The target is biliverdin-producing heme oxygenase from Capsulimonas: MSIELLRRETRQDHQRLEDRLDIHARCATARSYRRLLERFHGFYAPYEAALKRSASLLPDSLHWESRVRLPRLIDDLAAMGVPARQCERLARCPGAPRPETRAEILGCLYVTEGSTLGGQIIRRRIHEMYGSEAPPTAFFEGYGARTGSHWRALCAAIDGALLSPTEQEAMTRVAQGVFRTLETWLCDESPHEEFDA

The starting binder is a nanobody, numbered sequentially along its chain: QVQLVETGGGLVQAGGSLRLSCAASGNISSSFIVGWFRQAPGKQRELVAAIISGGIIRYADSVKGRFTISRDNTKGSVYLQMNSLKPEDTAVYYCAALSLRLFSPSDDYWGRGTQVTVSS

Predicted complex (target, then binder):
Amino acid sequence: MSIELLRRETRQDHQRLEDRLDIHARCATARSYRRLLERFHGFYAPYEAALKRSASLLPDSLHWESRVRLPRLIDDLAAMGVPARQCERLARCPGAPRPETRAEILGCLYVTEGSTLGGQIIRRRIHEMYGSEAPPTAFFEGYGARTGSHWRALCAAIDGALLSPTEQEAMTRVAQGVFRTLETWLCDESPHEEFDA
Amino acid sequence: QVQLVETGGGLVQAGGSLRLSCAASGNISSSFIVGWFRQAPGKQRELVAAIISGGIIRYADSVKGRFTISRDNTKGSVYLQMNSLKPEDTAVYYCAALSLRLFSPSDDYWGRGTQVTVSS
């Protein structure tokens, strides 16, 4: 019930992000791929910090500590020549969500956890296209073999939360906002290469 | 909702040439990877050549310098010119249009394939 509502009410924001992201173009060169990972770092670093502070509001069945993705992203950036100390100076997404209620956290997780299944397909495609020259893809591994079960556990938690109509509206609004924040953060800013002379 | 149809396969002697064509039943977005894959009996399907968004072209190492991929964006057709063919190029060749999505399943469109046989 709630997961179906959430999918329906975020469909337009979701589709617009996918169309504008153009993930194939981002993966086409080392420079554009590294930039994509840097932008993801700018989103996930403040987002996961905020989520960690609210983690006690999550059902135990979600196992928040098993869902932290930032370390894999840092590993990929290091392998591309951006060491951890340089990651600390990367730009941060000013719109990164700061959820404070269970409904808001579930809305955020719907979007960010939903990317883990697509990420595994992206990883497979990168390796098919580039073979031994593939860039590092640890971030796109998601949770490995547990990715499907982690997603199903989230869907069960959303449906089992018995959210009031007001809570469902807040969850939906936050999920829409996360899609829009990602769209702006990943897609609206001019790439540095457009300003190279 | 996109159908891909390959033509131009056949039998050719080693050192010969073939040109494969792929016709689409509709427009394929420029954000799709379009390209050619091949599968020999008992082997995994492998990349031959692909056009990535922005016009960047990728070739498998085994075909570089011998094969040329091109695309007519007006018609949506994709071509593979295969020169200096070797018996090792014998396979079923598939046209593919591959979208890549982060937050939903990717859309993959595959043709039925065309047989290329290179005799020694």

Every structure and binding verdict here comes from a computed prediction, not from a measurement.

The first step builds F103W, in the binder's CDR3 loop, from the starting design. The variant is predicted to be the stronger binder and becomes the working design. F103 lies among the target's H14, L17, E18, V111, S115, F179 and L182, a largely hydrophobic pocket formed by helices. Tryptophan keeps these neighbours, reaches G114 and adds a hydrogen bond to the backbone of V111. The larger ring and its NH donor probably outweigh what is lost: a backbone hydrogen bond to target H14, and the contacts of binder L102 with target L21 and F40.

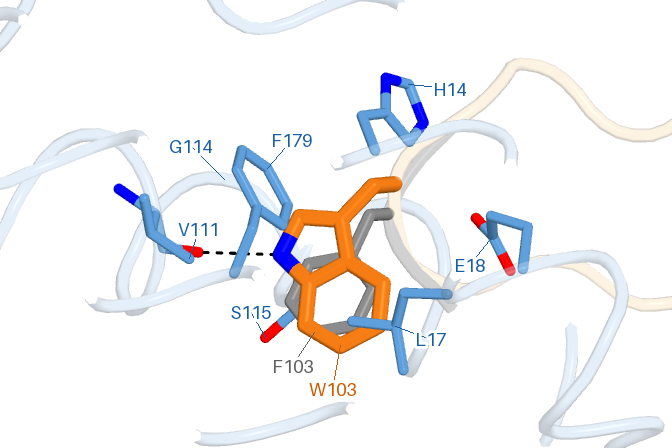
F103W beside target H14, V111, G114 and F179, with the old side chain in gray, the new one in orange and target residues in blue. Here and below, any dashes link polar atoms that lie close in one sampled model; the text follows the consensus of the predictions, so the two can differ.

Next door in CDR3 comes S104D. All told, this variant is predicted to bind more weakly, so serine stays. S104 hydrogen-bonds to target H14 through its hydroxyl and to target E18 through its backbone. Aspartate keeps the backbone bond but merely rests against H14, and it brings a negative charge near E18. Binder P105 gains contact with target G118 and I121, apparently too little to compensate.

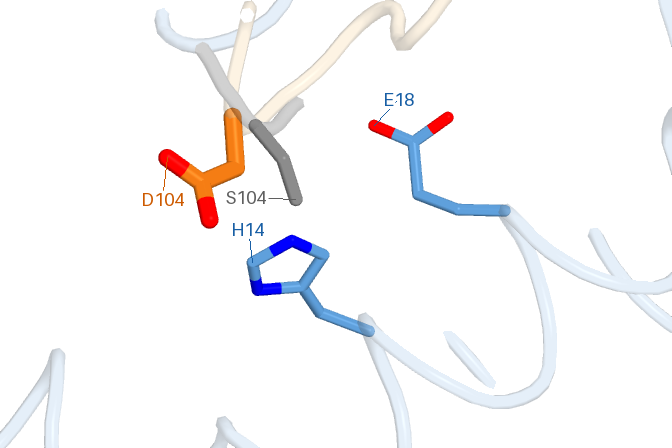
S104D with target H14 and E18.

S104V is tried at the same position. The computed verdict is a loss, and it is dropped. Valine also keeps the backbone bond to target E18 while touching H14 without a hydrogen bond, and a new backbone bond from binder S53 to target H24 does not rescue it. Since a charged and a nonpolar replacement both fall short, the missing hydroxyl bond is the likely common cause.

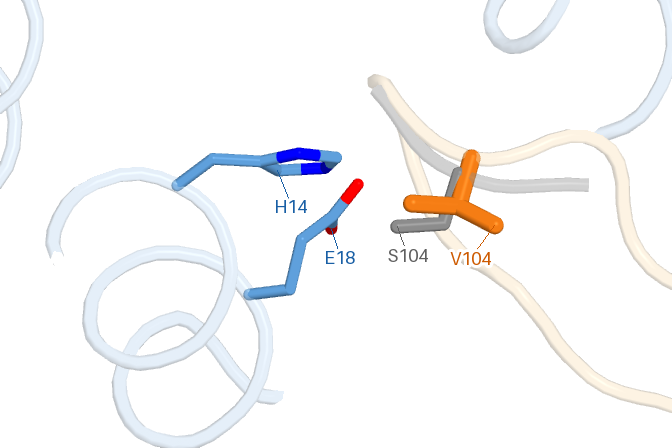
S104V with target H14 and E18.

With F32W, in CDR1, the binder is expected to hold the target about as firmly as before, and the working design is unchanged. Either ring only grazes target H24, so the extra aromatic surface seems to have little to lie against.

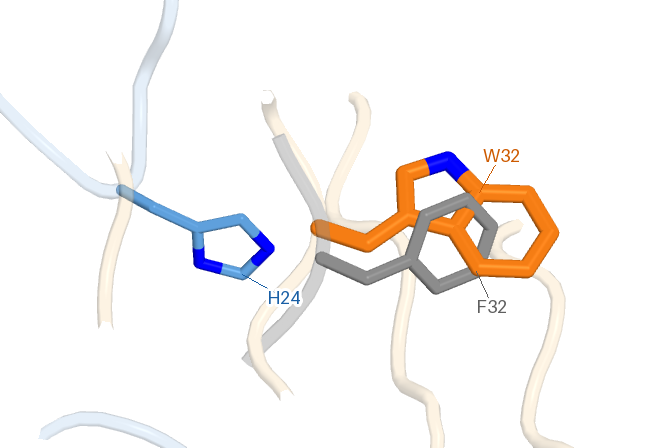
F32W next to target H24.

R58K, placed in CDR2 of the working design, leaves predicted binding about where it was, and arginine is retained. R58 lies against target M129 and Y130, hydrogen-bonds to their backbones and forms a salt bridge with E133. Lysine keeps only the Y130 contact and the salt bridge, which suggests that a long, positively charged side chain supplies most of what matters here.

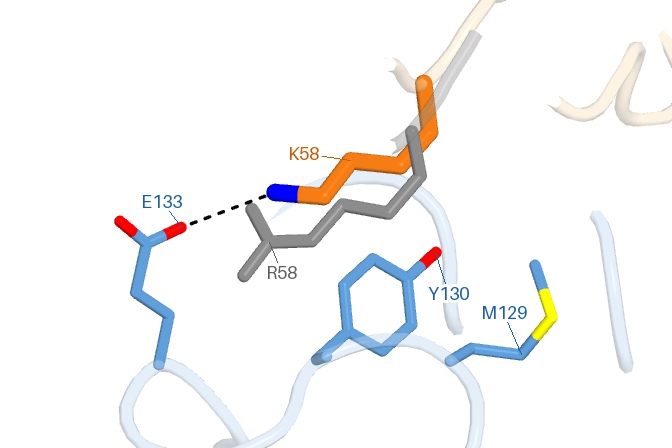
R58K with target M129, Y130 and E133.

Back in CDR3, the L102P variant is built from the working design. It is predicted to be a far weaker binder and is discarded. L102 nestles against target S115, I122 and F140 while its backbone hydrogen-bonds to E18. Of these, proline retains only I122. It lacks both a backbone NH and leucine's reach, and its ring restricts the loop's shape, all plausible contributors to the drop.

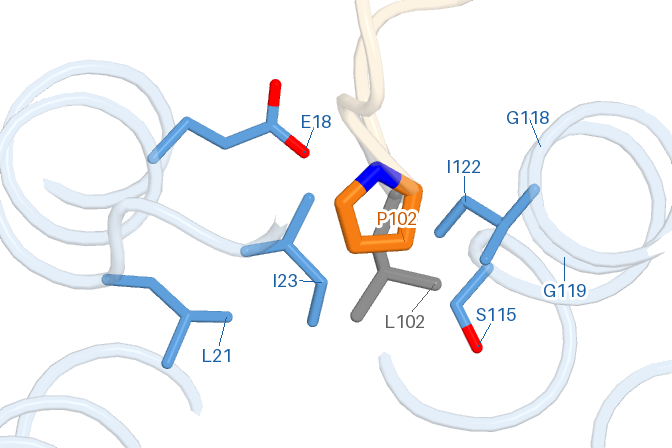
L102P among target E18, L21, I23, S115 and I122.

The next step pairs two CDR3 substitutions, L100E and W103K. Taken together, they make modelled binding far weaker, and neither is kept. Beforehand, L100 touches target I23, H24, I122 and R125, and W103 fills the pocket around L17, V111 and F179. The variant cannot be placed reliably on the target, so its contacts are unknown. Burying charges where hydrophobic side chains sat is probably costly, but the blame cannot be divided between the two.

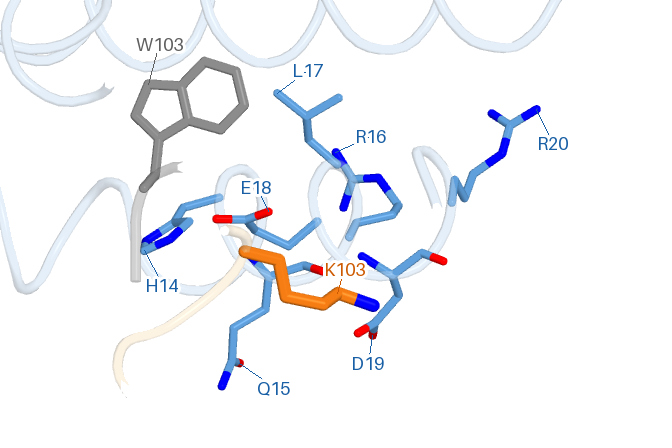
W103K, with the variant laid onto the earlier design's pose, near target H14, L17 and E18.

L102R is assessed on its own. The predicted verdict is a large loss, so leucine stays. No dependable binding arrangement emerges for this variant either. Leucine's neighbours include the target's nonpolar I122 and F140, and a long, charged arginine would probably struggle both to fit there and to make up for the water it must shed.

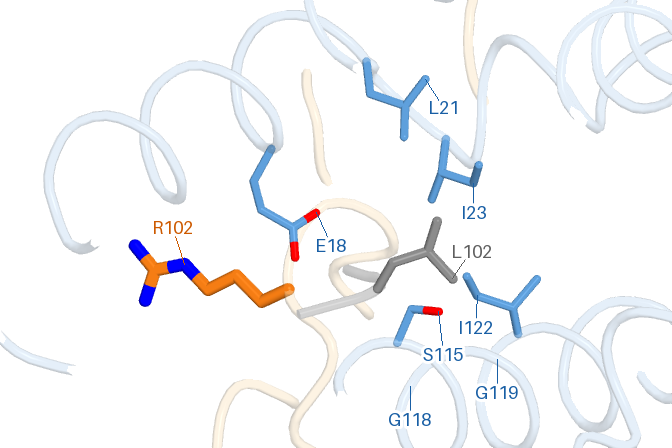
L102R, overlaid on the earlier design's pose, with target E18, I23, S115 and I122.

With S106N, further along CDR3, the binder is predicted to hold the target more firmly, and the substitution joins the working design. Serine hardly reaches target I121, whereas the longer asparagine settles against it. Binder S104 also gains a hydrogen bond to target E18, so the benefit may come partly from direct contact and partly from a better seated loop.

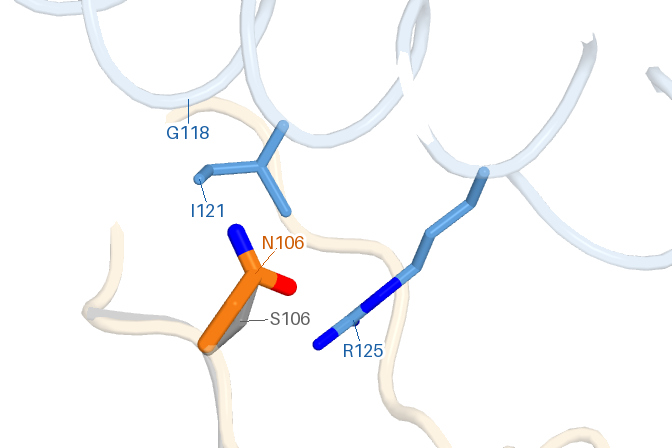
S106N with target G118, I121 and R125.

W103R, placed in this updated design, shifts predicted binding sharply for the worse and is rejected. Tryptophan lies against target L17, F179 and L182 and hydrogen-bonds to the backbone of V111, while the arginine variant yields no trustworthy complex. Arginine can donate hydrogen bonds too, so the likely problem is putting a charge in a pocket suited to a broad, neutral ring.

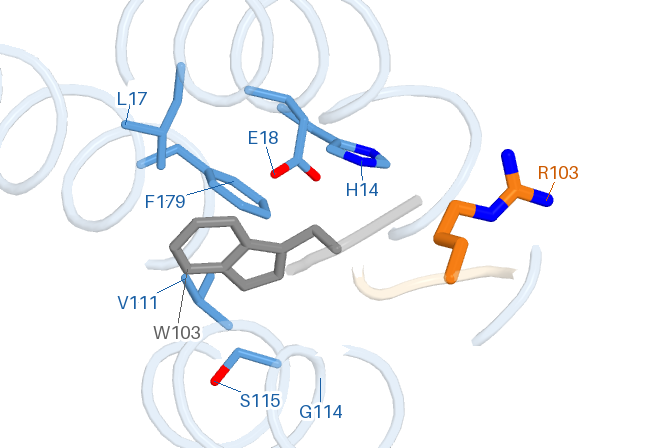
W103R, superimposed on the earlier design's pose, with target H14, L17, V111 and F179.

A variant carrying both L98W and S104W in CDR3 is built next. It is the weaker binder in the prediction, and both substitutions are left behind. Position 98 touches target R125 with either side chain. At 104, tryptophan leans on target R7 and H14 and makes a backbone bond to H14, but gives up serine's side-chain bond to H14 and its bonds to E18. Binder W103 meanwhile trades its backbone bond to H14 for packing against target V111. The result fits the earlier preference for serine, although L98W may share responsibility.

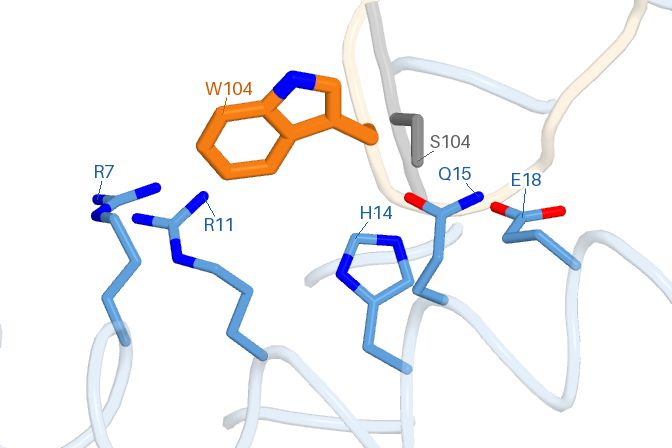
S104W with target R7, R11, H14, Q15 and E18.

Another CDR3 pair follows, L100A and D107Y. All told, the variant is predicted to bind more strongly, and both enter the working design. Alanine keeps leucine's contact with target H24 but lets go of I23, I122 and R125. Position 107 only brushes target R125, before and after. Elsewhere, binder A50 meets target M129, and W103 gains packing against target V111 while losing its backbone bond to H14. These contacts do not clearly explain the gain, and neither substitution can be credited alone.

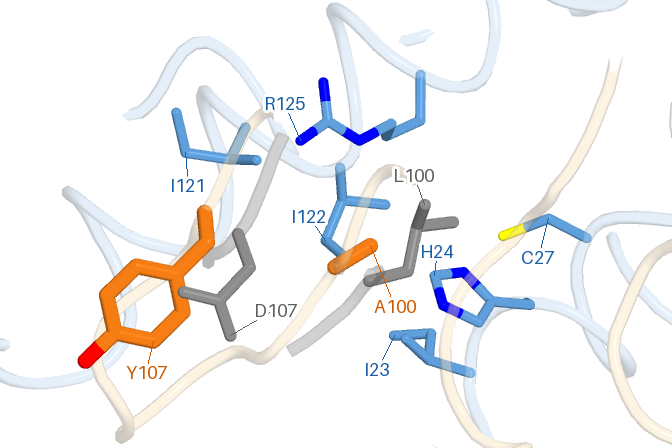
L100A and D107Y with target I23, H24, I122 and R125.

N106I revisits position 106. The computed verdict is a loss, so asparagine stays. Both side chains rest against target I121, and the contacts give no reason for the difference. Perhaps a polar amide suits this part of the loop better than a branched hydrocarbon, even beside a hydrophobic partner.

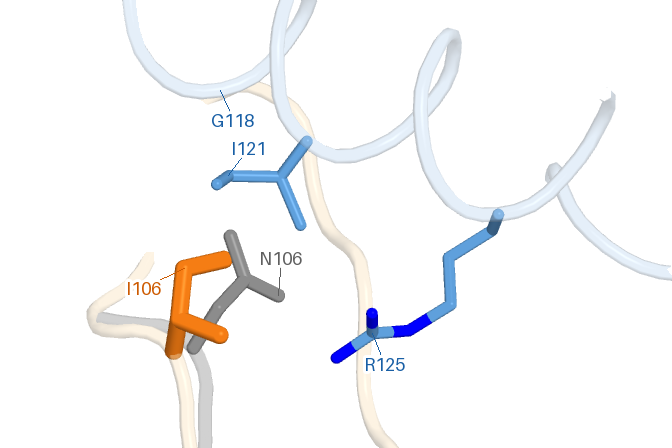
N106I with target G118, I121 and R125.

With R58F in CDR2, the binder is expected to hold the target less firmly, and the change is set aside. In the current working design, R58 hydrogen-bonds to the backbone of target M129 and lies against Y130. Phenylalanine just touches M129, and binder A50 loses its own contact with that residue. Given that lysine is tolerated, this site near target E133 seems to prefer a flexible, positive side chain to a rigid, nonpolar one.

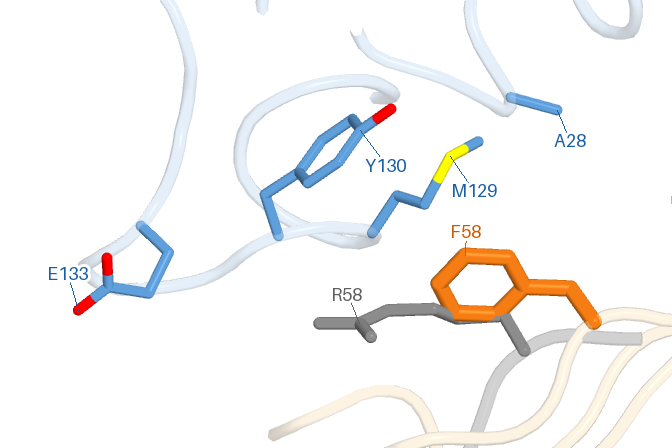
R58F with target A28, M129, Y130 and E133.

L102T, introduced into the working design's CDR3, gives a large unfavorable shift in modelled binding and is not kept. Leucine at this stage contacts target I23, S115 and I122, with its backbone still bonded to E18. The threonine variant's placement is too uncertain to read contacts from. Being shorter, more polar and branched close to the backbone, threonine probably cannot fill the same space.

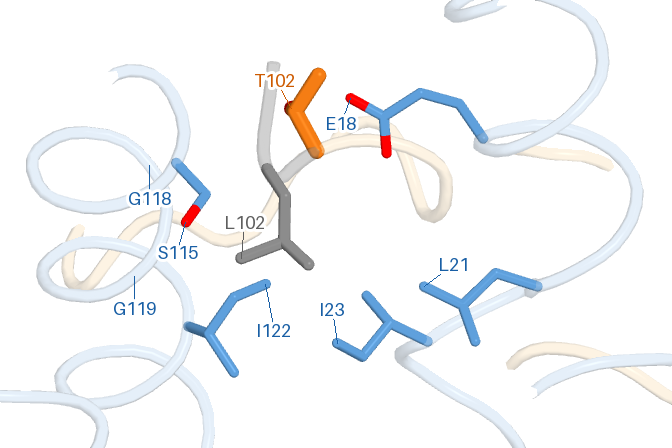
L102T, laid onto the earlier design's pose, with target E18, I23, S115 and I122.

The W103I variant is built from the same working design. It is predicted to be a much weaker binder, so tryptophan remains. Isoleucine still touches target H14, G114, S115 and F179, but no longer packs against L17, E18, V111 or L182, and the hydrogen bond to V111 is gone. Although binder L102 picks up target L21 and F40, binder S31 and S104 lose their backbone bonds to target H24 and E18, and framework residue F37 parts from target E128. Hydrophobicity alone appears insufficient without a large, flat ring.

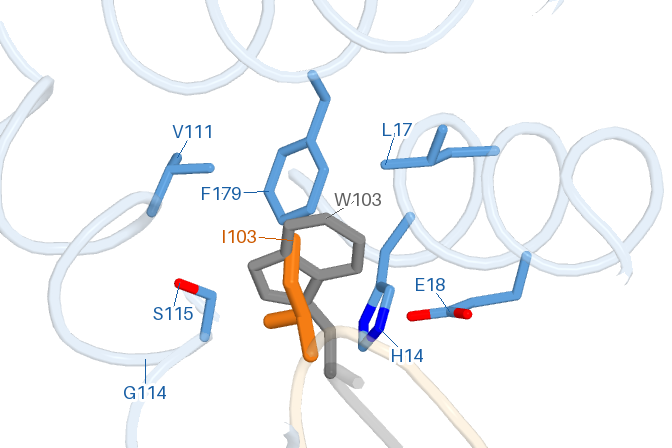
W103I among target H14, L17, V111, S115 and F179.

In CDR1, the next substitution is S31T. Overall, the variant's predicted binding is about the same, and serine is kept. S31 makes a backbone hydrogen bond to target H24, while threonine only skims D22 and H24. That bond therefore seems to contribute little.

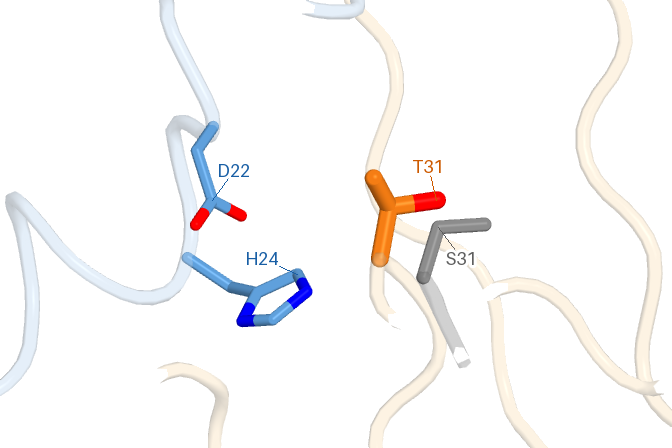
S31T with target D22 and H24.

L102W is evaluated in CDR3. The predicted verdict is a loss, and leucine is retained. Tryptophan preserves the backbone bond to target E18 and the contacts with I23, S115 and I122, and adds L21, F40, F139 and F140. Binder A100 also reaches target I122. The added contacts do not account for a decline, though the bulky ring may crowd the site. The setback is milder than with proline, arginine or threonine, consistent with a hydrophobic site that best fits something of leucine's size.

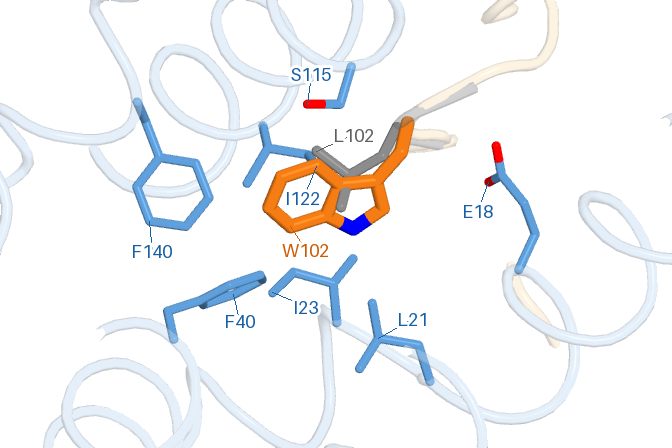
L102W with target L21, I23, F40, I122 and F140.

The best design overall carries L100A, F103W, S106N and D107Y, and is predicted to bind far better than the starting nanobody, with a confidently modelled interface. Its sequence is: QVQLVETGGGLVQAGGSLRLSCAASGNISSSFIVGWFRQAPGKQRELVAAIISGGIIRYADSVKGRFTISRDNTKGSVYLQMNSLKPEDTAVYYCAALSARLWSPNYDYWGRGTQVTVSS

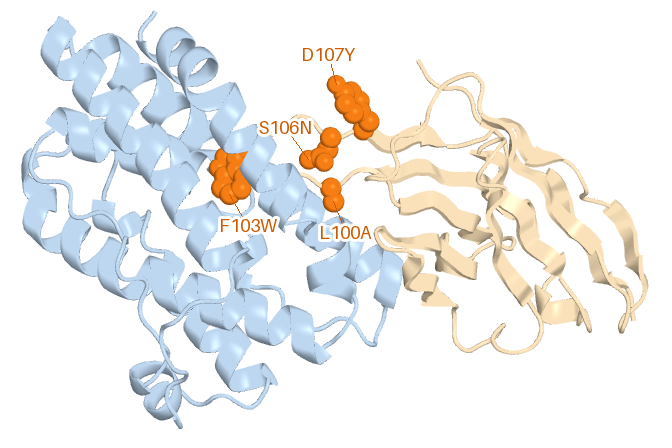
The whole final complex, with the target in pale blue, the binder in pale orange and the side chains that differ from the start as orange spheres.

Against this target, the predictions favor a binder anchored by CDR3 positions 102 to 104. Position 103 does best with a large aromatic, especially tryptophan, which fills the pocket lined by target L17, V111, F179 and L182 and hydrogen-bonds to the backbone of V111. Position 102 favors leucine, a medium-sized hydrophobic residue that meets target I23 and I122 while its backbone bonds to E18. Position 104 favors serine, whose hydroxyl reaches target H14.

Around that core, the predictions prefer asparagine at binder position 106, against target I121, and arginine or lysine at 58, beside target Y130. A100 and Y107 are favored as a pair, while the conservative changes tried at 31 and 32 make little difference. The final model also has binder I33, F37, L47 and A50 gathered around target M129, and binder D108 forming salt bridges with target R124 and R125, though no step tests those positions.

The changes to avoid, by these predictions, are charged or smaller side chains at 102 and 103, proline or extra bulk at 102, loss of the hydroxyl at 104, and the nonpolar replacements tried at 58 and 106. A side chain whose shape and hydrogen bonding suit its site tends to fare better than one that simply touches more of the target.